A glutamate on one strand of the Veg protein from Clostridium marked the site where this antibody Fv was modelled, and all three heavy-chain CDR loops reached it in the starting design. Structures and outcomes here were both computed, so the verdict on each mutant reflects a predicted interface and not a measured affinity.

Target sequence: MELNKTIATIKKDIQNHLGEKVTLKANGGRKKILVNDGVIESVHPSIFVVRLENDTQRTVTYSYSDVLTKTVLLYYPV

Starting design: VH: QVQLQESGPGLVKPSETLSLTCAVSGYSISSPIFWGWIRQPPGKGLEWIGSIYYNGITKYNPSLKSRVTISVDTSKNQFSLKLSSVTAADTAVYYCAGIEIVYLSVENWGQGTLVTVSS VL: QSVLTQPPSVSAAPGQKVTISCSGSSSNIGRYSVSWYQQLPGTAPKRLIYDNNKRSSGIPDRFSGSKSGTSATLGITGLQTGDEADYYCGTSESGARLVFGGGTKLEIK

Residues are numbered sequentially along each chain, without an antibody numbering scheme. The glutamate was target E41, and the site also took in the end of a helix (Q15, N16), a loop residue (L18) and the strand after it (G19 to K21). Each mutant was made from, and compared with, the best design up to that point, called the baseline.

Heavy-chain K59R replaced a CDR-H2 lysine that packed against target E20 and formed a salt bridge with it. The mutant ranked worse and was dropped. It could not be placed on the target with confidence. Arginine keeps the positive charge, so the size or hydrogen-bonding geometry of lysine probably mattered too.

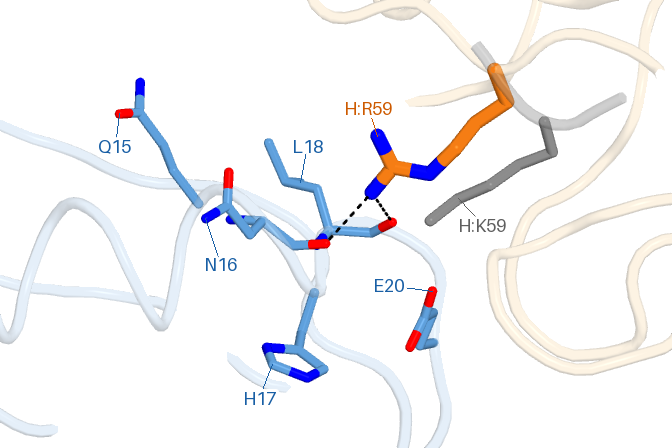
Heavy-chain K59R near target N16, L18 and E20, with the old side chain in gray, the new one in orange and target residues in blue. The close-ups each come from a single predicted structure, whose polar contacts are dashed; only those that persist from model to model count as bonds in the text.

Heavy-chain E100L changed a CDR-H3 glutamate that had no steady contact with the target. The mutation was predicted to improve binding and entered the baseline. The leucine made no steady contact either, but the pose shifted. Heavy-chain F34, Y53 and I57 gained packing against target L18, S42 and Q15, respectively. Heavy-chain P32 eased away from target E41, and Y53 lost both its hydrogen bond to that residue's backbone and its contact with target G19. The benefit was presumably indirect, perhaps through the shape of CDR-H3.

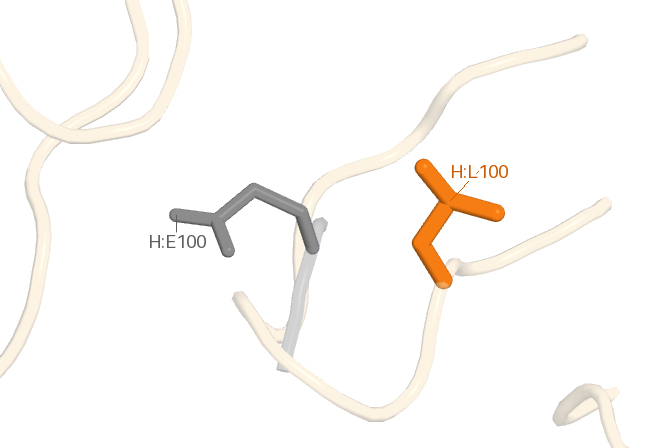
Heavy-chain E100L, with no target residue close enough to be drawn.

In CDR-H1, heavy-chain P32N replaced a proline that now only grazed target E41 and S42. The modelled interface improved, and the mutation was kept. The asparagine hydrogen-bonded to the backbone of E41 and packed against S42, while heavy-chain Y53 lost contact with S42 and light-chain A96 with target G19. Unlike proline, asparagine can donate hydrogen bonds, which likely suited this polar stretch of strand.

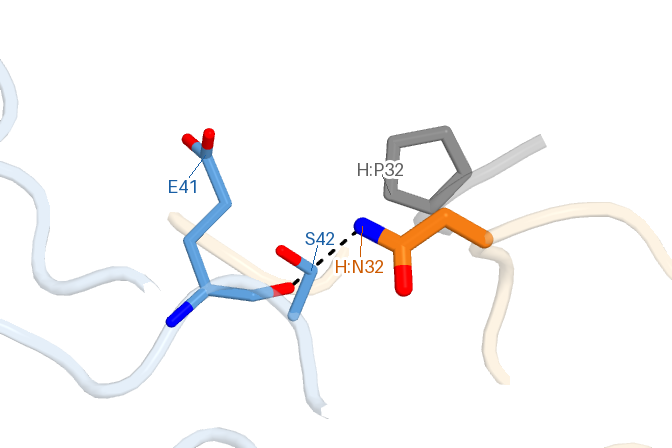
Heavy-chain P32N beside target E41 and S42.

Heavy-chain I57V shortened a CDR-H2 side chain that rested on target Q15 and L18. The ranking was about the same, so isoleucine stayed. Valine still reached Q15 but not L18, suggesting that this particular contact with L18 contributed little.

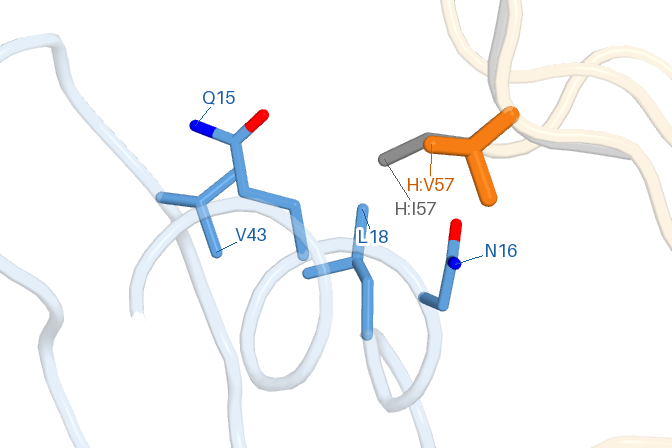
Heavy-chain I57V near target Q15, N16, L18 and V43.

Heavy-chain I57N and K59H were tested together. The isoleucine had packed on target Q15 and L18, while the lysine had bridged to target E20 and hydrogen-bonded to the backbones of N16 and L18. This mutant ranked far worse and was discarded. No reliable pose emerged. Histidine is shorter than lysine and mostly uncharged, and asparagine puts a polar group in place of a hydrophobic one. Either could have been responsible.

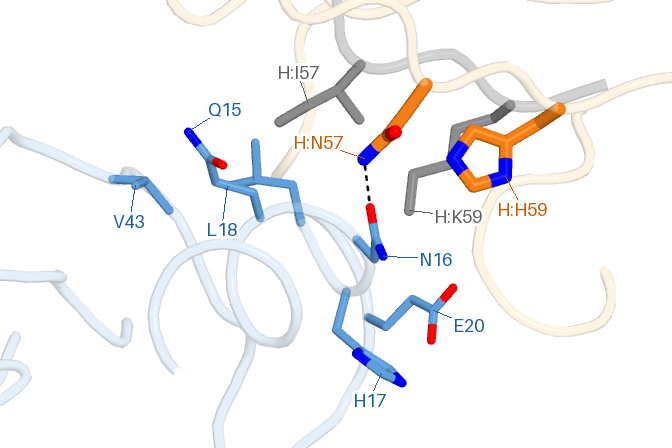
Heavy-chain I57N and K59H near target Q15, N16, L18 and E20.

Light-chain Y32F removed the hydroxyl from a CDR-L1 tyrosine lying against target K21. The calculation showed no real preference, and the baseline was unchanged. Phenylalanine packed against K21 as well, although light-chain R31 lost its contact there. The hydroxyl appeared dispensable.

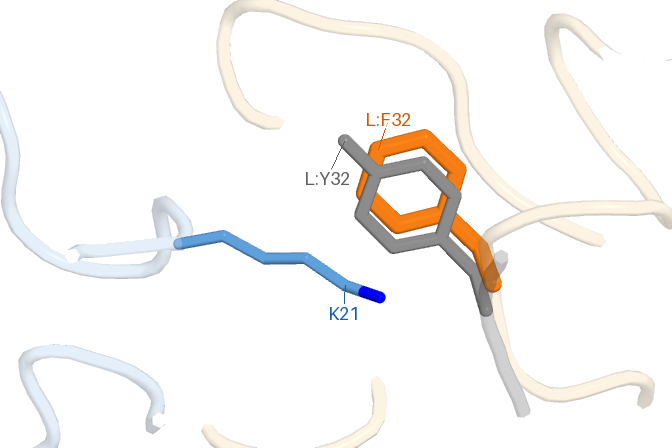
Light-chain Y32F beside target K21.

Heavy-chain I33Y in CDR-H1 was paired with heavy-chain E107D in CDR-H3, and neither original residue touched the target steadily. The pair was predicted to boost binding, and both were carried forward. The new side chains also made no steady contact, but their surroundings changed. Heavy-chain N32 traded its backbone hydrogen bond and its contact with target S42 for packing and a hydrogen bond with the E41 side chain. Heavy-chain Y53 gained a hydrogen bond to the backbone of target V43, and K59 lost its bond to that of target L18. The loops may have settled differently, though this mutant alone could not show which mutation was responsible.

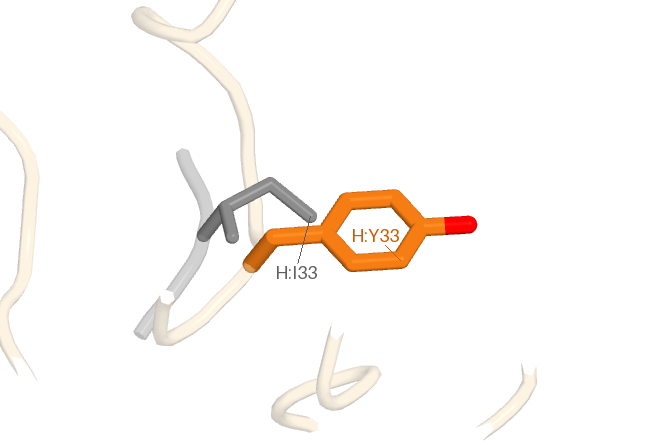
Heavy-chain I33Y, with no target residue near enough to be drawn.

Heavy-chain D107E restored the original glutamate at a position without steady target contact. The mutant ranked about level with the baseline, which retained aspartate. The glutamate made no steady contact either. Since the two acids were interchangeable, I33Y most likely accounted for the preceding gain.

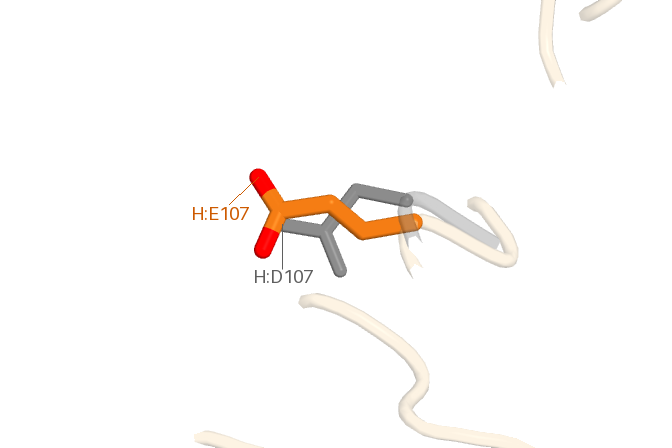
Heavy-chain D107E, with no target residue in drawing range.

Heavy-chain Y53A removed a CDR-H2 ring that packed on target L18 and V43 and hydrogen-bonded to the V43 backbone. The modelled interface deteriorated sharply, and tyrosine was retained. Alanine only brushed L18. Heavy-chain N32 also lost its hydrogen bond to target E41, although K59 regained one to the L18 backbone. The tyrosine probably served both to cover a hydrophobic patch and to anchor the loop to the strand.

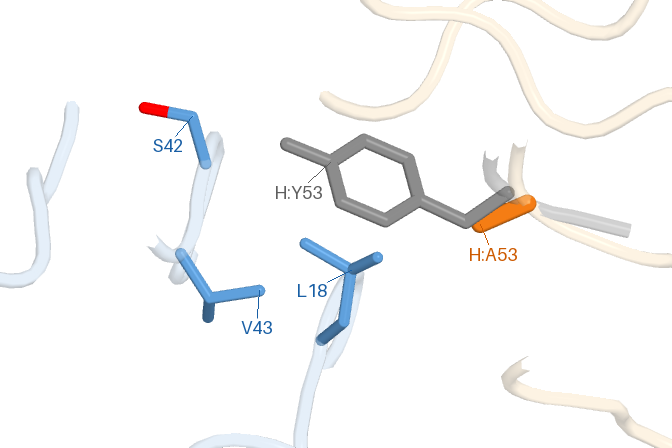
Heavy-chain Y53A near target L18, S42 and V43.

Light-chain A96M lengthened a CDR-L3 residue that had only slight contact with target L18 and E20. Predicted binding was essentially unchanged, and the mutation was not adopted. Methionine packed on target G19 and E20, light-chain R31 formed a salt bridge with E20, and light-chain Y32 packed against it too. These added contacts brought no evident benefit.

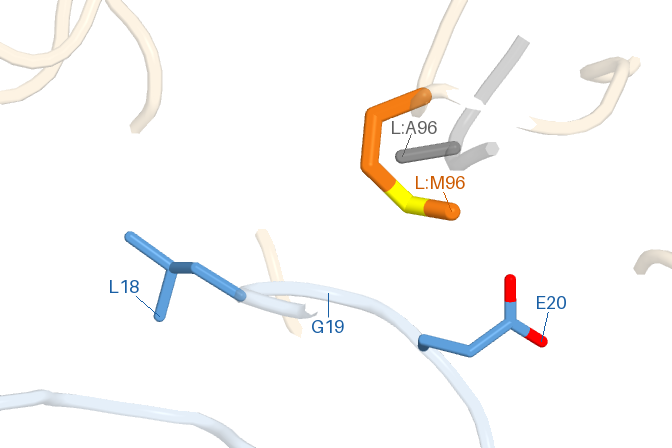
Light-chain A96M near target L18, G19 and E20.

Heavy-chain Y53L put an aliphatic side chain in place of the tyrosine that spanned target L18 and V43. It was strongly disfavored by the calculation and was set aside. Leucine kept the packing on L18 but lost both the packing and the hydrogen bond at V43, while light-chain Y32 picked up target E20. Taken with the alanine mutant, this suggested that hydrophobicity was not enough and that the position needed tyrosine's reach, its hydroxyl or both.

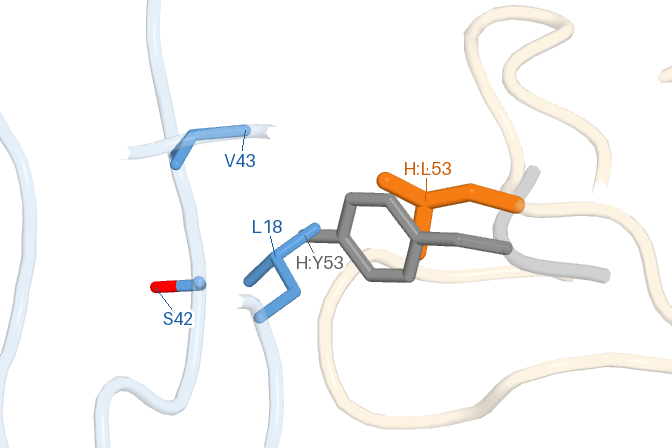
Heavy-chain Y53L near target L18, S42 and V43.

Heavy-chain F34Y and V102G together altered a CDR-H1 phenylalanine resting on target L18 and a CDR-H3 valine resting on target R51. The combination was predicted to impair binding severely, and neither mutation was kept. Its placement was too uncertain to assign contacts. One mutation added a hydroxyl near a hydrophobic contact, and the other removed a side chain and may have loosened the loop, but their effects could not be separated here.

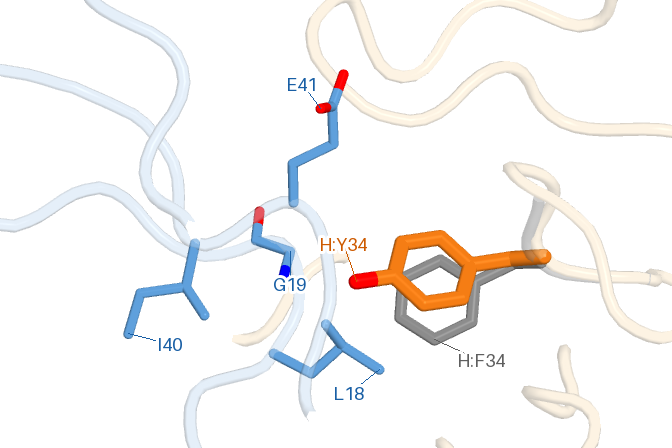
Heavy-chain F34Y near target L18, G19, I40 and E41, with the mutant laid onto the baseline pose.

Heavy-chain V102D placed an acid where valine had packed against target R51. The mutant ranked far below the baseline and was dropped. It gave no dependable pose, despite the apparent opportunity for a salt bridge. Valine may have supplied nonpolar packing along the arginine, which neither aspartate nor glycine could provide, and nearby target E41 may also have repelled the new charge.

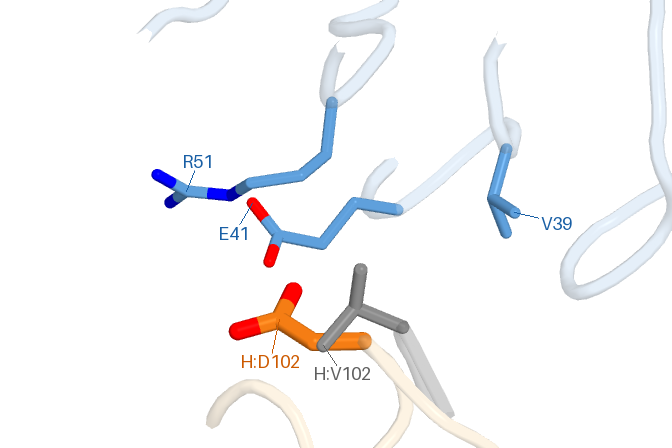
Heavy-chain V102D near target V39, E41 and R51, superimposed on the baseline pose.

Heavy-chain F34Y was then made alone, adding a hydroxyl to the ring on target L18. It was predicted to diminish binding, so phenylalanine stayed. Tyrosine still packed on L18, but heavy-chain N32 lost its contacts with target E41, and K59 lost its hydrogen bond to the target N16 backbone. The hydroxyl probably fitted poorly and nudged the interface out of register. The loss was smaller than in the double mutant, implying that V102G had added to the damage.

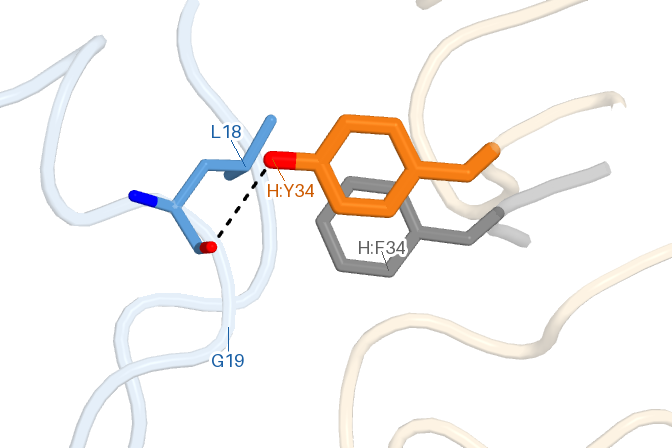
Heavy-chain F34Y beside target L18 and G19.

Light-chain Y32W enlarged a ring that had no steady target contact in this baseline. The modelled interface neither improved nor deteriorated appreciably, and tyrosine was kept. Tryptophan reached target E20 and K21. With all three aromatic residues tolerated, this position seemed to have little influence.

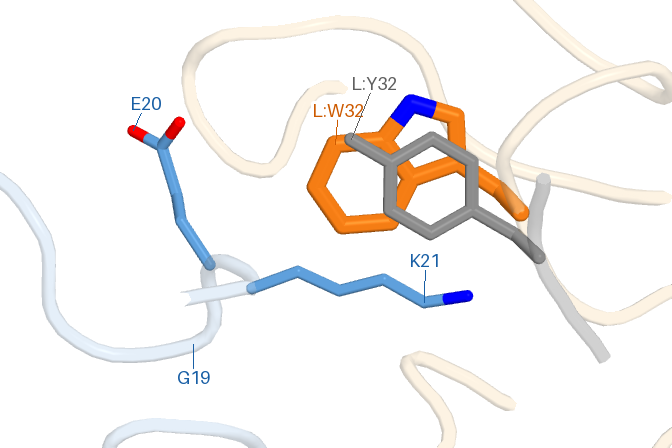
Light-chain Y32W near target G19, E20 and K21.

Heavy-chain N32P returned the starting proline in place of the asparagine that packed on and hydrogen-bonded to target E41. The calculation disfavored the reversion, leaving asparagine in the baseline. Proline retained the packing but could not form the hydrogen bond. This agreed with the earlier gain from P32N, although proline's constraint on the loop backbone may also have contributed.

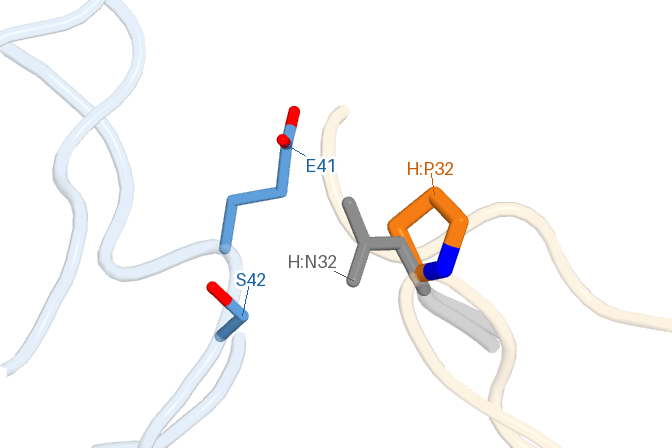
Heavy-chain N32P beside target E41 and S42.

Light-chain A96S added a hydroxyl to the alanine that lightly touched target L18 and E20. The mutant ranked much like the baseline and was not taken forward. Serine hydrogen-bonded to the L18 backbone, while heavy-chain N32 lost its hydrogen bond to target E41. The two changes may have offset each other, or neither bond may have been decisive alone.

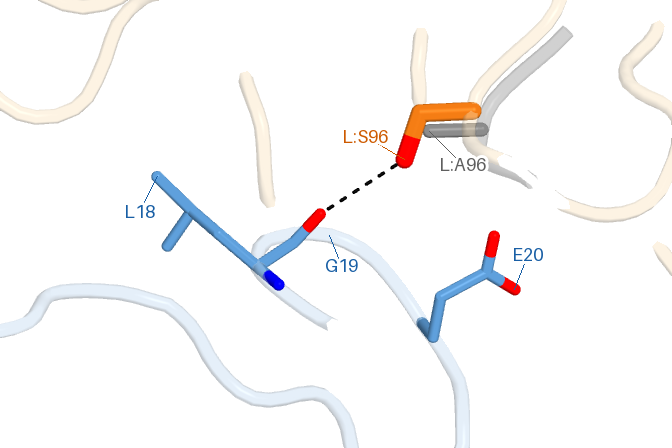
Light-chain A96S near target L18, G19 and E20.

The best design overall carried heavy-chain P32N, I33Y, E100L and E107D, with the light chain unchanged. It ranked far better than the starting design, and its predicted interface was moderately confident.

Final design: VH: QVQLQESGPGLVKPSETLSLTCAVSGYSISSNYFWGWIRQPPGKGLEWIGSIYYNGITKYNPSLKSRVTISVDTSKNQFSLKLSSVTAADTAVYYCAGILIVYLSVDNWGQGTLVTVSS VL: QSVLTQPPSVSAAPGQKVTISCSGSSSNIGRYSVSWYQQLPGTAPKRLIYDNNKRSSGIPDRFSGSKSGTSATLGITGLQTGDEADYYCGTSESGARLVFGGGTKLEIK

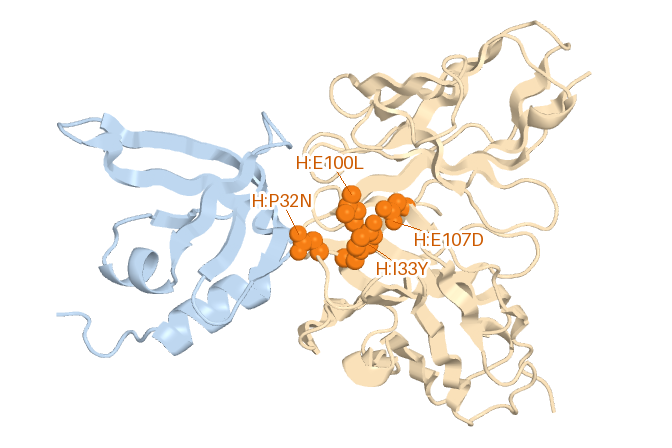
The whole final complex, with the target in pale blue, the binder in pale orange and the side chains that differ from the start as orange spheres.

For this target, the predictions favored hydrophobic cover over L18 and V43, flanked by polar contacts. On the heavy chain, that meant tyrosine at 53 to span both residues and bond to the V43 backbone, and phenylalanine at 34 against L18, which I101 also touched. They favored asparagine at 32 against target E41, lysine at 59 by the target N16 backbone, and valine at 102 against target R51. Either isoleucine or valine served at 57, against target Q15. Heavy-chain L100 and probably Y33 helped without steady contacts of their own.

The predictions argued against smaller, non-aromatic residues at heavy-chain 53, a hydroxyl at 34, proline at 32, arginine at 59, and aspartate or probably glycine at 102, as well as the I57N and K59H combination. On the light chain, R31 held target K21 and V78 through hydrogen bonds involving backbone atoms but was never varied. Light-chain positions 32 and 96 tolerated every substitution tried, and extra contacts from them brought no predicted gain.